# Antibody Fv design against a molybdopterin synthase sulfur carrier subunit

The site on this small protein, the molybdopterin synthase sulfur carrier subunit from Pseudomonadota, poses a mixed chemical problem. Its strands display hydrophobic side chains that favor burial, while the neighboring loops carry amides, a histidine and a lysine that need polar partners or water. A binder has to accommodate both. Every structure and effect described here is a computed prediction, and no binding measurements contribute.

Target sequence: MMRILFFGPVADRVKMRETQVEFNAGMTLHDVIARLGVQHPGAFSIVSFIAVNQVQIHDRQMVLNDNDEIAFMAKFSGG

Starting Fv: VH: QVQLVESGPGLVQPSQSLSITCTVSGFSRTIRGLHWVRQSPGKGLEWLGVILGESYSLYNAAFISRLSITKDNSKSQVFFKMNSLQPNDTAVYYCDRGFDDDINDDYWGQGTLVTVSA VL: DVLMTQSPLSLPVSLGDQASISCRSSQTLLDDYDYDGLEWYLQKPGQSPKLLIYKASNRYYGVPDRFSGSGSGTDFTLKISRVEAEDLGVYYCFQLDFFVETFGGGTKLEIK

Backbone model:
């Protein structure tokens, strides 16, 4: 399982602060975004900042690991 | 009046850990991010990380293996801990409540000098 | 990583001169919401940095109108129309679209 966190306006639109996504080997950040974007299109239209394990990630083709933590945020300057 | 004050050890021996406390006083919402930045003659200004909300921290990837930023909700304090210091970690360390265009505020601490002895 | 490059590194002026400071980003700072995450700071000796300009061109409260920021994307300029003694110090550009290595190297504004 991977832990998914939402902050600020993204969390407001998703209406939750946290969820889980099942991990499958070879899964990329793009795969998680696509899955959650189908479920929450209004929220994911404003996602501009993504962190994996507390570090900002720009490469959406990043291969994920089991128990990874992924945070989704709109563009921000203070949380 | 919002104020940020860093409190640190001044001198640290090589390979020891650094602990700095940032105390926030005056009016402020507790959900704002608090950033840590350092300034050294060789590297200028470097962003180190931020704590968001109650407990979520983001780090500069170069520091994540040795850096921890935490918060005490009851004392309006943010704690910066960095392990395994070396002489090139000598710098002035700032806490900074970064500019936020929703609130239009910019506040920096005065900084605290940390010297790592040779 | 985003590299922020400032020029010149030192800018000697006479009081009353116009000054112009350049900042270049290795990647575009313009986002989908139509503004650049680019700020300008002034640091005087013995002080922490102070915000002058945000969103590339907006003056922060209390900043005199002789300061102006311009540019978009990768190329940004800070201008001072008439330099006063209180304007001397080191100017930094800062990007907040990418959190690693977010400051320029600085430009020292000093008297000839």
């Amino acid at each position: 399982m991977m832990r998914i966190l939402f902050f600020g306006p993204v969390a407001d639109r998703v209406k939750m602060r946290e969820t889980q996504v099942e991990f499958n080997a070879g899964m990329t950040l793009h795969d998680v975004i696509a899955r959650l974007g189908v479920q929450h299109p209004g929220a994911f239209s404003i996602v501009s900042f993504i962190a994996v394990n507390q570090v900002q990630i720009h490469d959406r083709q990043m291969v994920l690991n089991d128990n990874d933590e992924i945070a989704f945020m709109a563009k921000f300057s203070g949380g | 009046q919002v104020q940020l004050v860093e409190s640190g050890p001044g001198l640290v021996q090589p390979s020891q850990s650094l602990s700095i406390t940032c105390t926030v006083s005056g009016f402020s919402r507790t959900i704002r991010g608090l950033h840590w930045v350092r300034q050294s003659p060789g590297k200028g200004l470097e962003w180190l990380g931020v704590i968001l909300g109650e407990s979520y921290s983001l780090y500069n990837a170069a520091f994540i293996s040795r850096l921890s930023i935490t918060k005490d909700n009851s004392k309006s304090q943010v704690f910066f801990k960095m392990n395994s210091l070396q002489p090139n970690d000598t710098a002035v360390y700032y806490c900074d409540r970064g500019f936020d265009d929703d609130i239009n505020d910019d506040y920096w601490g005065q900084g605290t000098l940390v010297t790592v002895s040779a | 990583d985003v590299l922020m490059t400032q020029s010149p590194l030192s800018l000697p002026v006479s009081l009353g001169d116009q000054a112009s400071i350049s900042c270049r980003s290795s990647q575009t700072l313009l986002d989908d919401y139509d503004y650049d995450g680019l700020e300008w700071y002034l640091q005087k000796p013995g002080q922490s940095p102070k915000l002058l300009i945000y969103k590339a061109s907006n003056r922060y409260y209390g900043v005199p109108d002789r300061f102006s920021g311009s540019g978009s994307g990768t190329d940004f300029t800070l201008k001072i129309s008439r330099v006063e003694a209180e304007d001397l110090g080191v100017y930094y550009c800062f990007q907040l679209d990418f959190f690693v290595e977010t400051f320029g190297g600085g430009t020292k504004l000093e008297i000839k």

Numbering is sequential along each chain. Binder residues are marked heavy or light, and all others belong to the target. Each mutant is built on, and compared with, the current lead, which is initially the starting Fv.

## CDR-H2 and the target's strands

Bottom line on heavy Y56F with light F98R: poorer predicted binding. In the starting Fv, heavy Y56 in CDR-H2 lies against L5, F7 and A71 of the strands and the loop residue Q54, while light F98 in CDR-L3 rests on H58. One edit removes a hydroxyl and the other replaces a ring with a positive charge. The mutant cannot be placed reliably on the target, and either edit could be responsible.

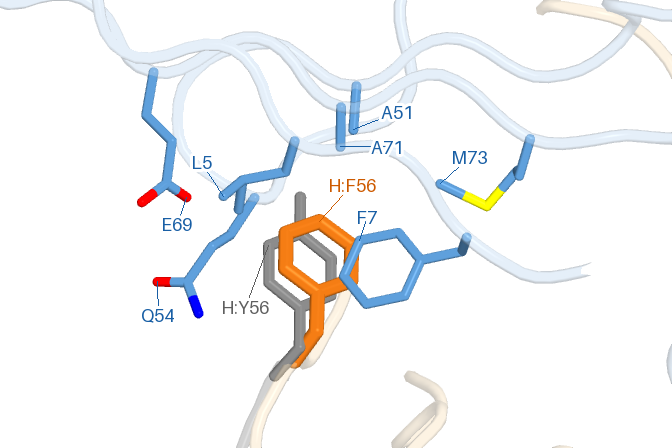
Heavy Y56F near target L5, F7, Q54 and A71, with the old side chain gray, the new one orange and target residues blue. These views use one predicted model apiece and draw its polar contacts as dashes; the text goes by what most predictions agree on, which may be fewer bonds.

The next mutant combines heavy Y56R and heavy S57N, and is predicted to bind more loosely than the current lead. Heavy S57 hydrogen-bonds to Q54 through its backbone, which asparagine could in principle also do. Arginine brings a charge to a largely nonpolar patch, making it the likelier culprit, although no dependable pose emerges to test this.

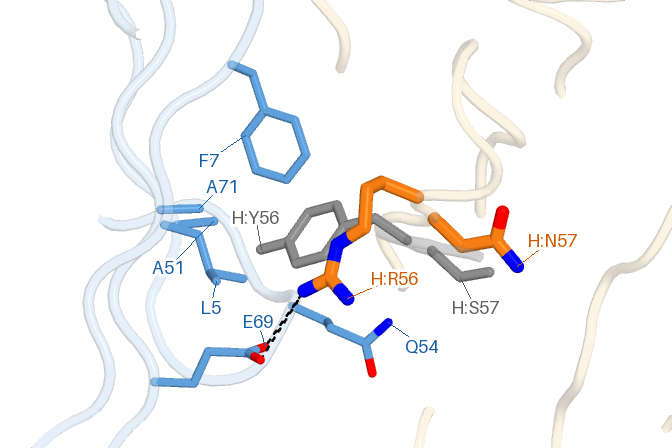
Heavy Y56R and S57N with target L5, F7, Q54 and A71.

Predicted affinity after heavy Y56A with light F98L: reduced. Alanine is too short to cover the surface beneath heavy Y56, and leucine removes the ring that meets H58. Lost packing is a plausible cause, but the binding mode is uncertain.

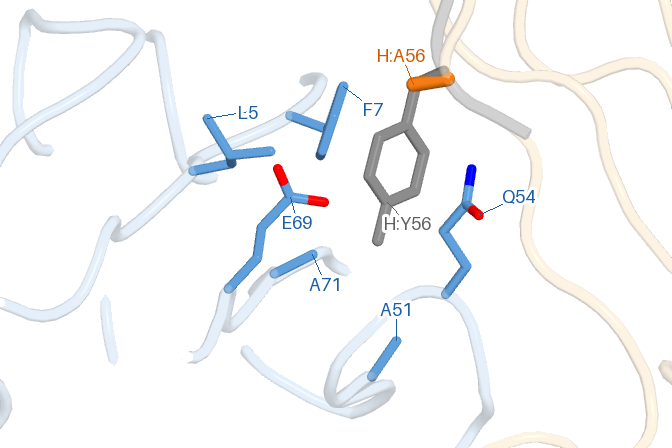
Heavy Y56A beside target L5, F7, A51 and A71.

Heavy Y59R is worth a look, because it leaves predicted binding about where it was. This CDR-H2 tyrosine packs against Q54 and forms a backbone-to-backbone hydrogen bond with it. Arginine makes no lasting contact, and the bond from heavy S57 to Q54 also disappears. Heavy R32 now reaches G8, which may compensate. The lead is unchanged.

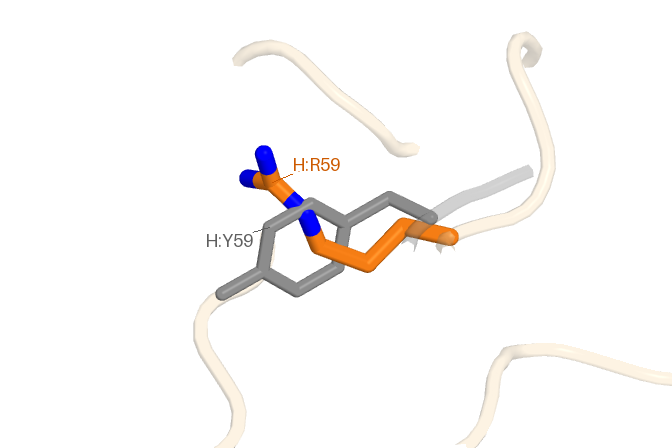
Heavy Y59R, with the old binder laid onto the new pose.

Bottom line on heavy Y56I with heavy L58M: weaker modelled binding. Heavy L58, also in CDR-H2, sits against F49 and Q54. Both replacements are hydrophobic, yet the mutant has no well-defined position on the target. This suggests that shape matters here as well as hydrophobicity, since branched isoleucine and flexible methionine fill space differently from the residues they replace.

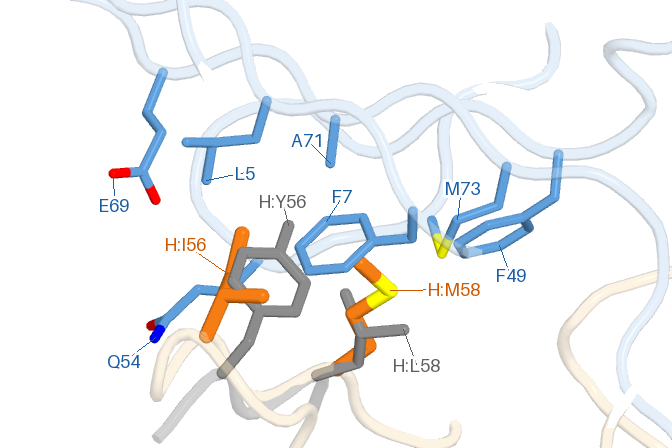
Heavy Y56I and L58M among target L5, F7, F49, Q54 and M73.

## CDR-L1 and CDR-H2

With heavy Y59W and light Y35S, the Fv is expected to bind about as tightly as the current lead. Tryptophan, like arginine, loses the hold on Q54, and heavy R32 again meets G8. In CDR-L1, light Y35 packs against K75, which the short serine only grazes. Neither tyrosine appears indispensable, but the edits are not carried forward.

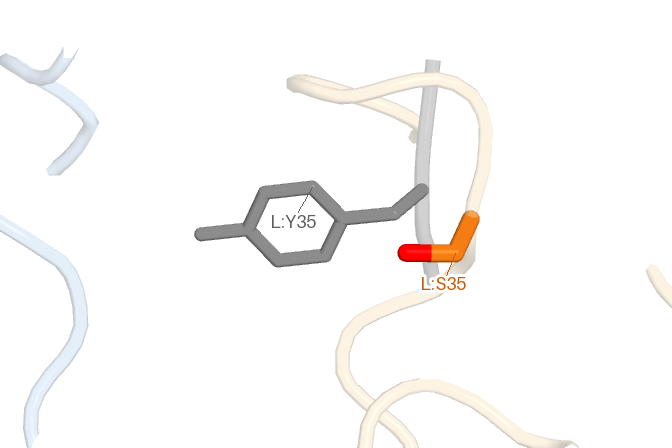
Light Y35S, with the old binder superimposed on the new pose.

Computed affinity after heavy Y56L with light Y33F: lower. Light Y33 in CDR-L1 contacts I46, and phenylalanine keeps its ring. Leucine at heavy 56 gives up the flat aromatic face that lies against L5 and F7. That is the more drastic change, although without a trustworthy pose the blame remains an inference.

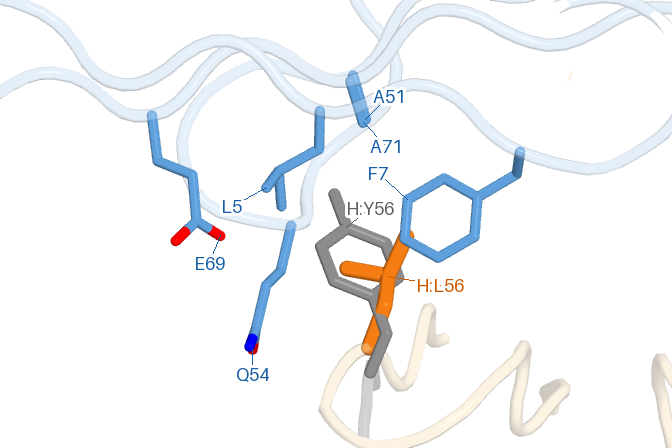
Heavy Y56L next to target L5, F7, Q54 and A71.

Light Y33D merits attention, because it greatly improves predicted binding. The aspartate gives up the packing on I46 and finds no steady partner, and heavy L52 loses its contact with F76. These losses do not explain the gain. A small, charged side chain may suit a solvent-facing position, or removing the ring may let the Fv settle more comfortably. This mutant becomes the current lead.

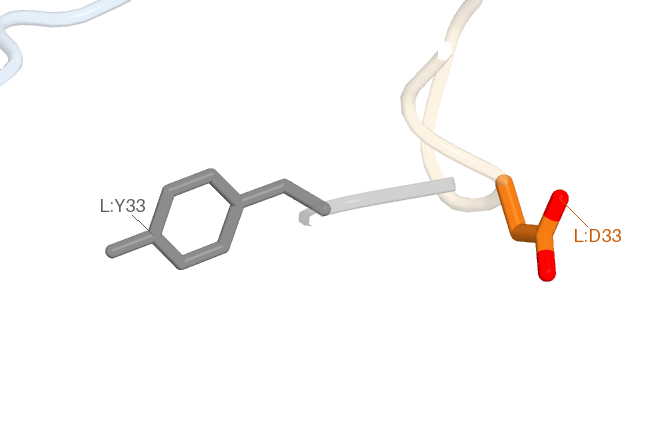
Light Y33D, with the old binder overlaid on the new pose.

Bottom line on heavy S57A with heavy I103V: improved predicted binding. Alanine retains the hydrogen bond to Q54, as befits a bond made by the backbone. Heavy 103, in CDR-H3, has no persistent target contact as either isoleucine or valine. The pose shifts, so the two smaller side chains may act indirectly, and neither can be credited alone. Both edits join the lead.

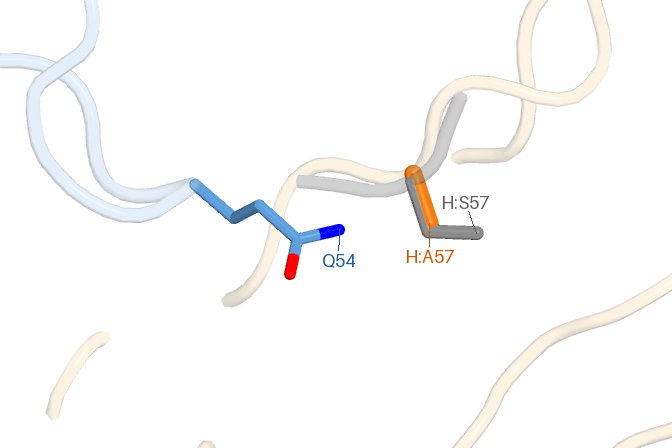
Heavy S57A beside target Q54.

## The CDR-L3 and CDR-H2 contact surfaces

Heavy D101I and light F98Q together give a binder predicted to be far looser than the current lead. In this lead, light F98 packs against K75, while heavy D101 in CDR-H3 makes no regular contact. The edits exchange an acid for a hydrophobe and a ring for an amide. No convincing pose results, so the cause is unresolved.

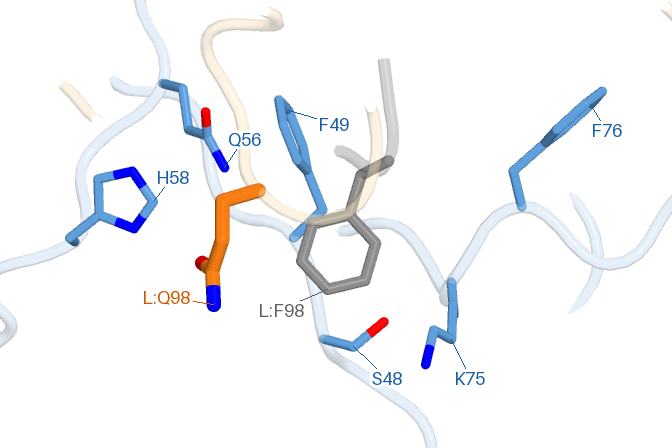
Light F98Q with target F49, H58, K75 and F76, the mutant laid onto the earlier design's pose.

Predicted affinity after heavy Y56I with light F98L: sharply reduced. Heavy Y56 now spans L5, F7, Q54, A71 and M73, and of these isoleucine retains only F7. Leucine at light 98 still packs against K75. The contacts therefore point to heavy 56, where a compact aliphatic side chain seems unable to cover the surface that tyrosine does.

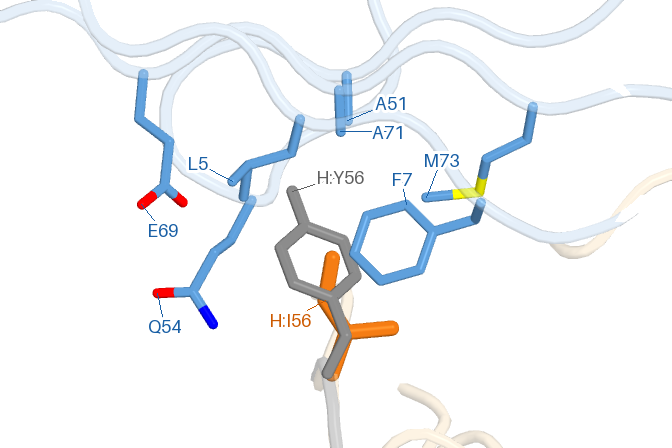
Heavy Y56I against target L5, F7, Q54, A71 and M73.

Heavy Y56R with light D31R is worth examining, because the pair severely impairs modelled binding. Light D31 in CDR-L1 touches K75 in the starting Fv but has no stable contact in this lead. The mutant cannot be positioned with confidence. Added positive charge may be unwelcome near R3 and K75, on top of the loss of the tyrosine's packing.

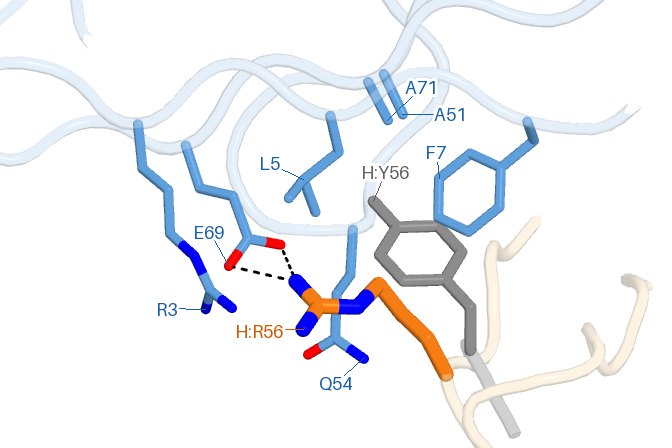
Heavy Y56R with target R3, L5, F7, E69 and A71.

Bottom line on heavy Y56R with light V100S: much poorer predicted binding. Light V100 in CDR-L3 rests on F49 and Q56, and serine offers little nonpolar surface to replace it. Both edits put polar groups where hydrophobic packing had been, and the pose is again undetermined. The nearby acid E69 is apparently not enough to make arginine suitable.

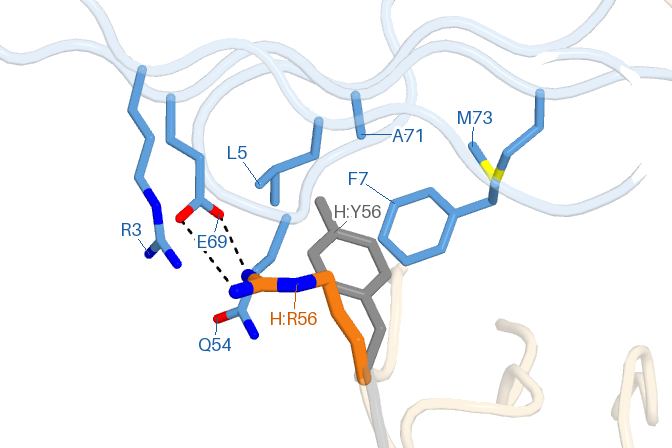
Heavy Y56R near target R3, L5, F7, E69 and M73.

## The light-chain loops and CDR-H3

The mutant carrying light Y35N and light G37K is predicted to bind more tightly than the current lead. In the lead, light Y35 only brushes S77 and light G37 has no steady contact. Neither new residue engages the target consistently, so contacts do not account for the gain. Polar side chains may better suit this part of CDR-L1, or replacing glycine may stiffen the loop. Both edits are carried forward.

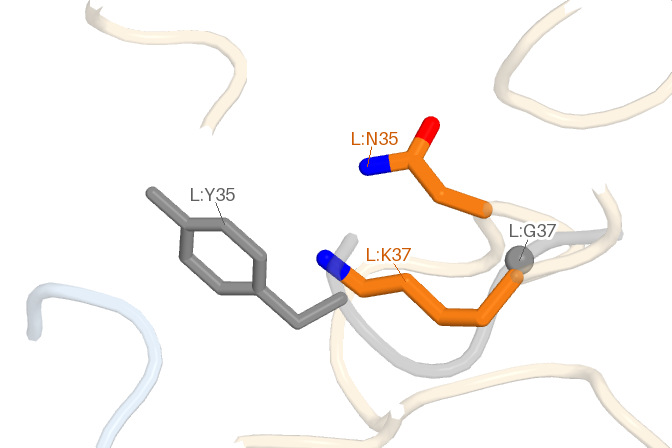
Light Y35N and G37K, with the old binder laid onto the new pose.

Expected affinity after light F99G: reduced. This CDR-L3 phenylalanine packs against F49 and M73, whereas glycine merely skims Q56 and F76. The pose shifts, separating heavy Y56 from M73, heavy I64 from V55 and light F98 from K75. Heavy L52 gains a contact with F76 and heavy Y56 a hydrogen bond to E69, but these do not make up the difference. The ring probably both covers hydrophobic surface and fixes the Fv's orientation. The edit is discarded.

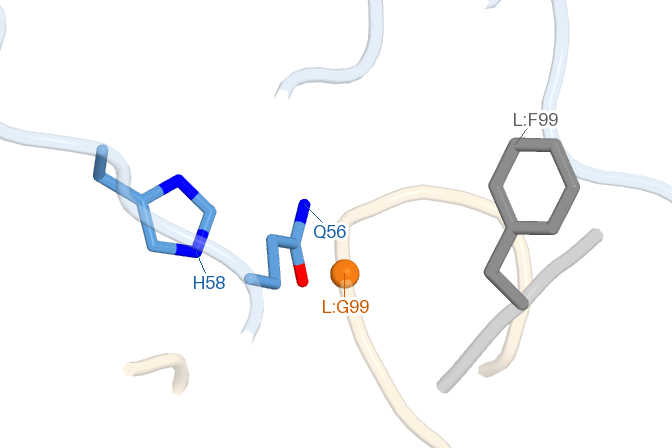
Light F99G with target Q56 and H58, the old binder superimposed on the new pose.

Light L96S deserves a look, because it hardly moves predicted binding. This CDR-L3 leucine touches S77 in the starting Fv, but in the current lead it has no lasting contact, and neither does serine. Heavy Y56 gains a hydrogen bond to E69 without evident benefit. The lead keeps leucine.

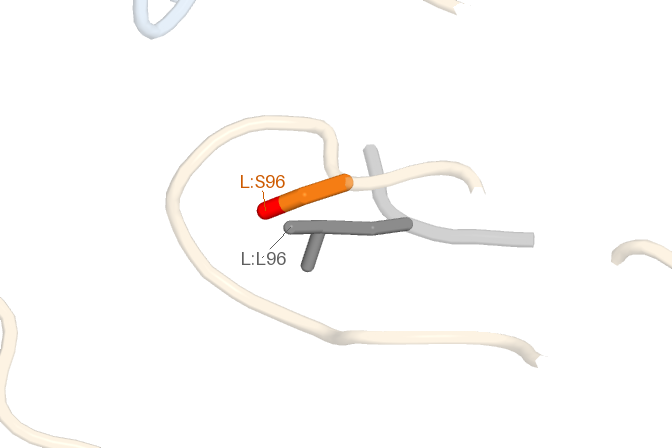
Close-up of light L96S.

Bottom line on heavy G98A with light L96S: predicted binding essentially unaffected. Neither light 96 nor heavy 98, in CDR-H3, holds the target before or after the change. Heavy Y56 again bonds to E69, and light F99 gains A74 while light F98 loses K75. These small exchanges may cancel, and the lead stands.

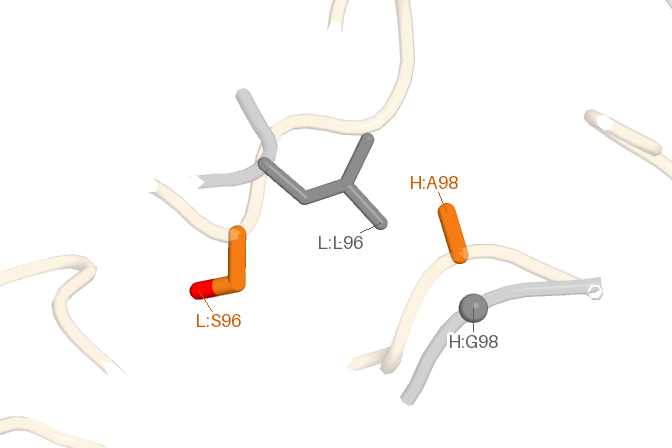
Close-up of heavy G98A and light L96S.

Heavy D101I and light F98Q, evaluated on the current lead, give a binder predicted to be about as tight as that lead. Heavy 101 remains without a steady partner. Light F98 packs against K75 and F76, while glutamine keeps K75, meets F49 and hydrogen-bonds to S48, plausibly trading aromatic packing for a polar contact. The same pair is strongly unfavorable before light Y35N and G37K are added, so its effect appears to depend on CDR-L1. It is not adopted.

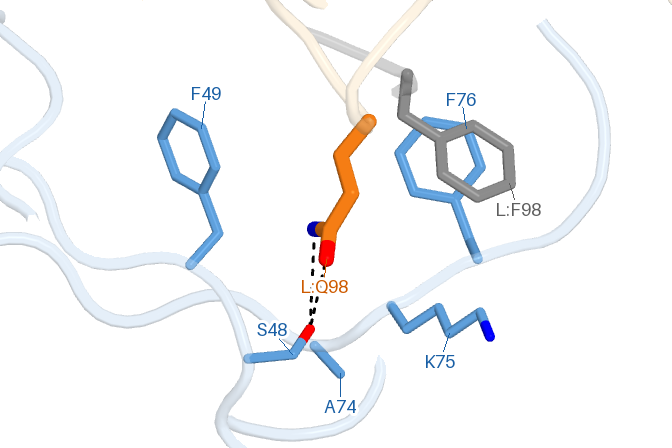
Light F98Q among target S48, F49, A74, K75 and F76.

## The interface as a whole

The best design carries heavy S57A and I103V with light Y33D, Y35N and G37K. It is predicted to bind far better than the starting Fv, and its interface is modelled with confidence.

Final Fv: VH: QVQLVESGPGLVQPSQSLSITCTVSGFSRTIRGLHWVRQSPGKGLEWLGVILGESYALYNAAFISRLSITKDNSKSQVFFKMNSLQPNDTAVYYCDRGFDDDVNDDYWGQGTLVTVSA VL: DVLMTQSPLSLPVSLGDQASISCRSSQTLLDDDDNDKLEWYLQKPGQSPKLLIYKASNRYYGVPDRFSGSGSGTDFTLKISRVEAEDLGVYYCFQLDFFVETFGGGTKLEIK

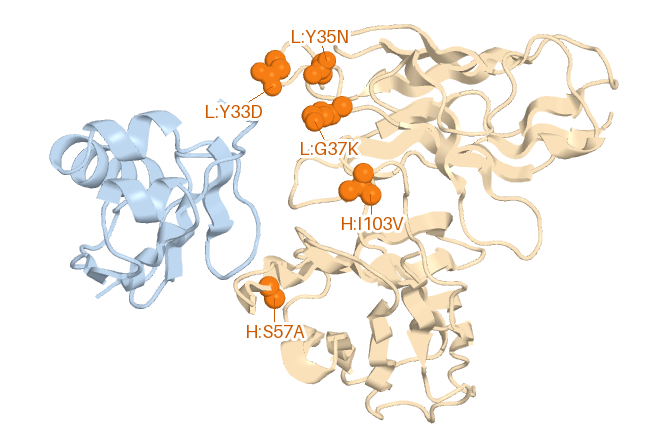
The final complex, with the target pale blue, the binder pale orange and side chains that differ from the start as orange spheres.

The predictions favor aromatic cover for the target's hydrophobic strands. Heavy Y56 lies across L5, F7, Q54, A71 and M73, and every mutant that replaces it fares worse, even with phenylalanine, though each also carries a second edit. Light F99 covers F49 and M73, and removing its side chain alone weakens predicted binding. Heavy L58 and light V100 add aliphatic packing on F49, and heavy E54 lies against F7.

Along the loops, the modelled interface uses backbone hydrogen bonds from heavy A57 and Y59 to Q54, nonpolar contacts from heavy A61 and I64 to V55, and a salt bridge from light D97 to K75. Heavy 59 tolerates other large side chains, and light 98 can be aromatic or, in the final background, an amide.

In CDR-L1, the predictions favor polar residues that need not touch the target: aspartate at light 33, and asparagine at light 35 together with lysine at light 37. They argue against keeping a peripheral tyrosine merely because it makes contact, and against putting small, aliphatic or positively charged residues in place of the tyrosine at heavy 56 or stripping the ring from light 99.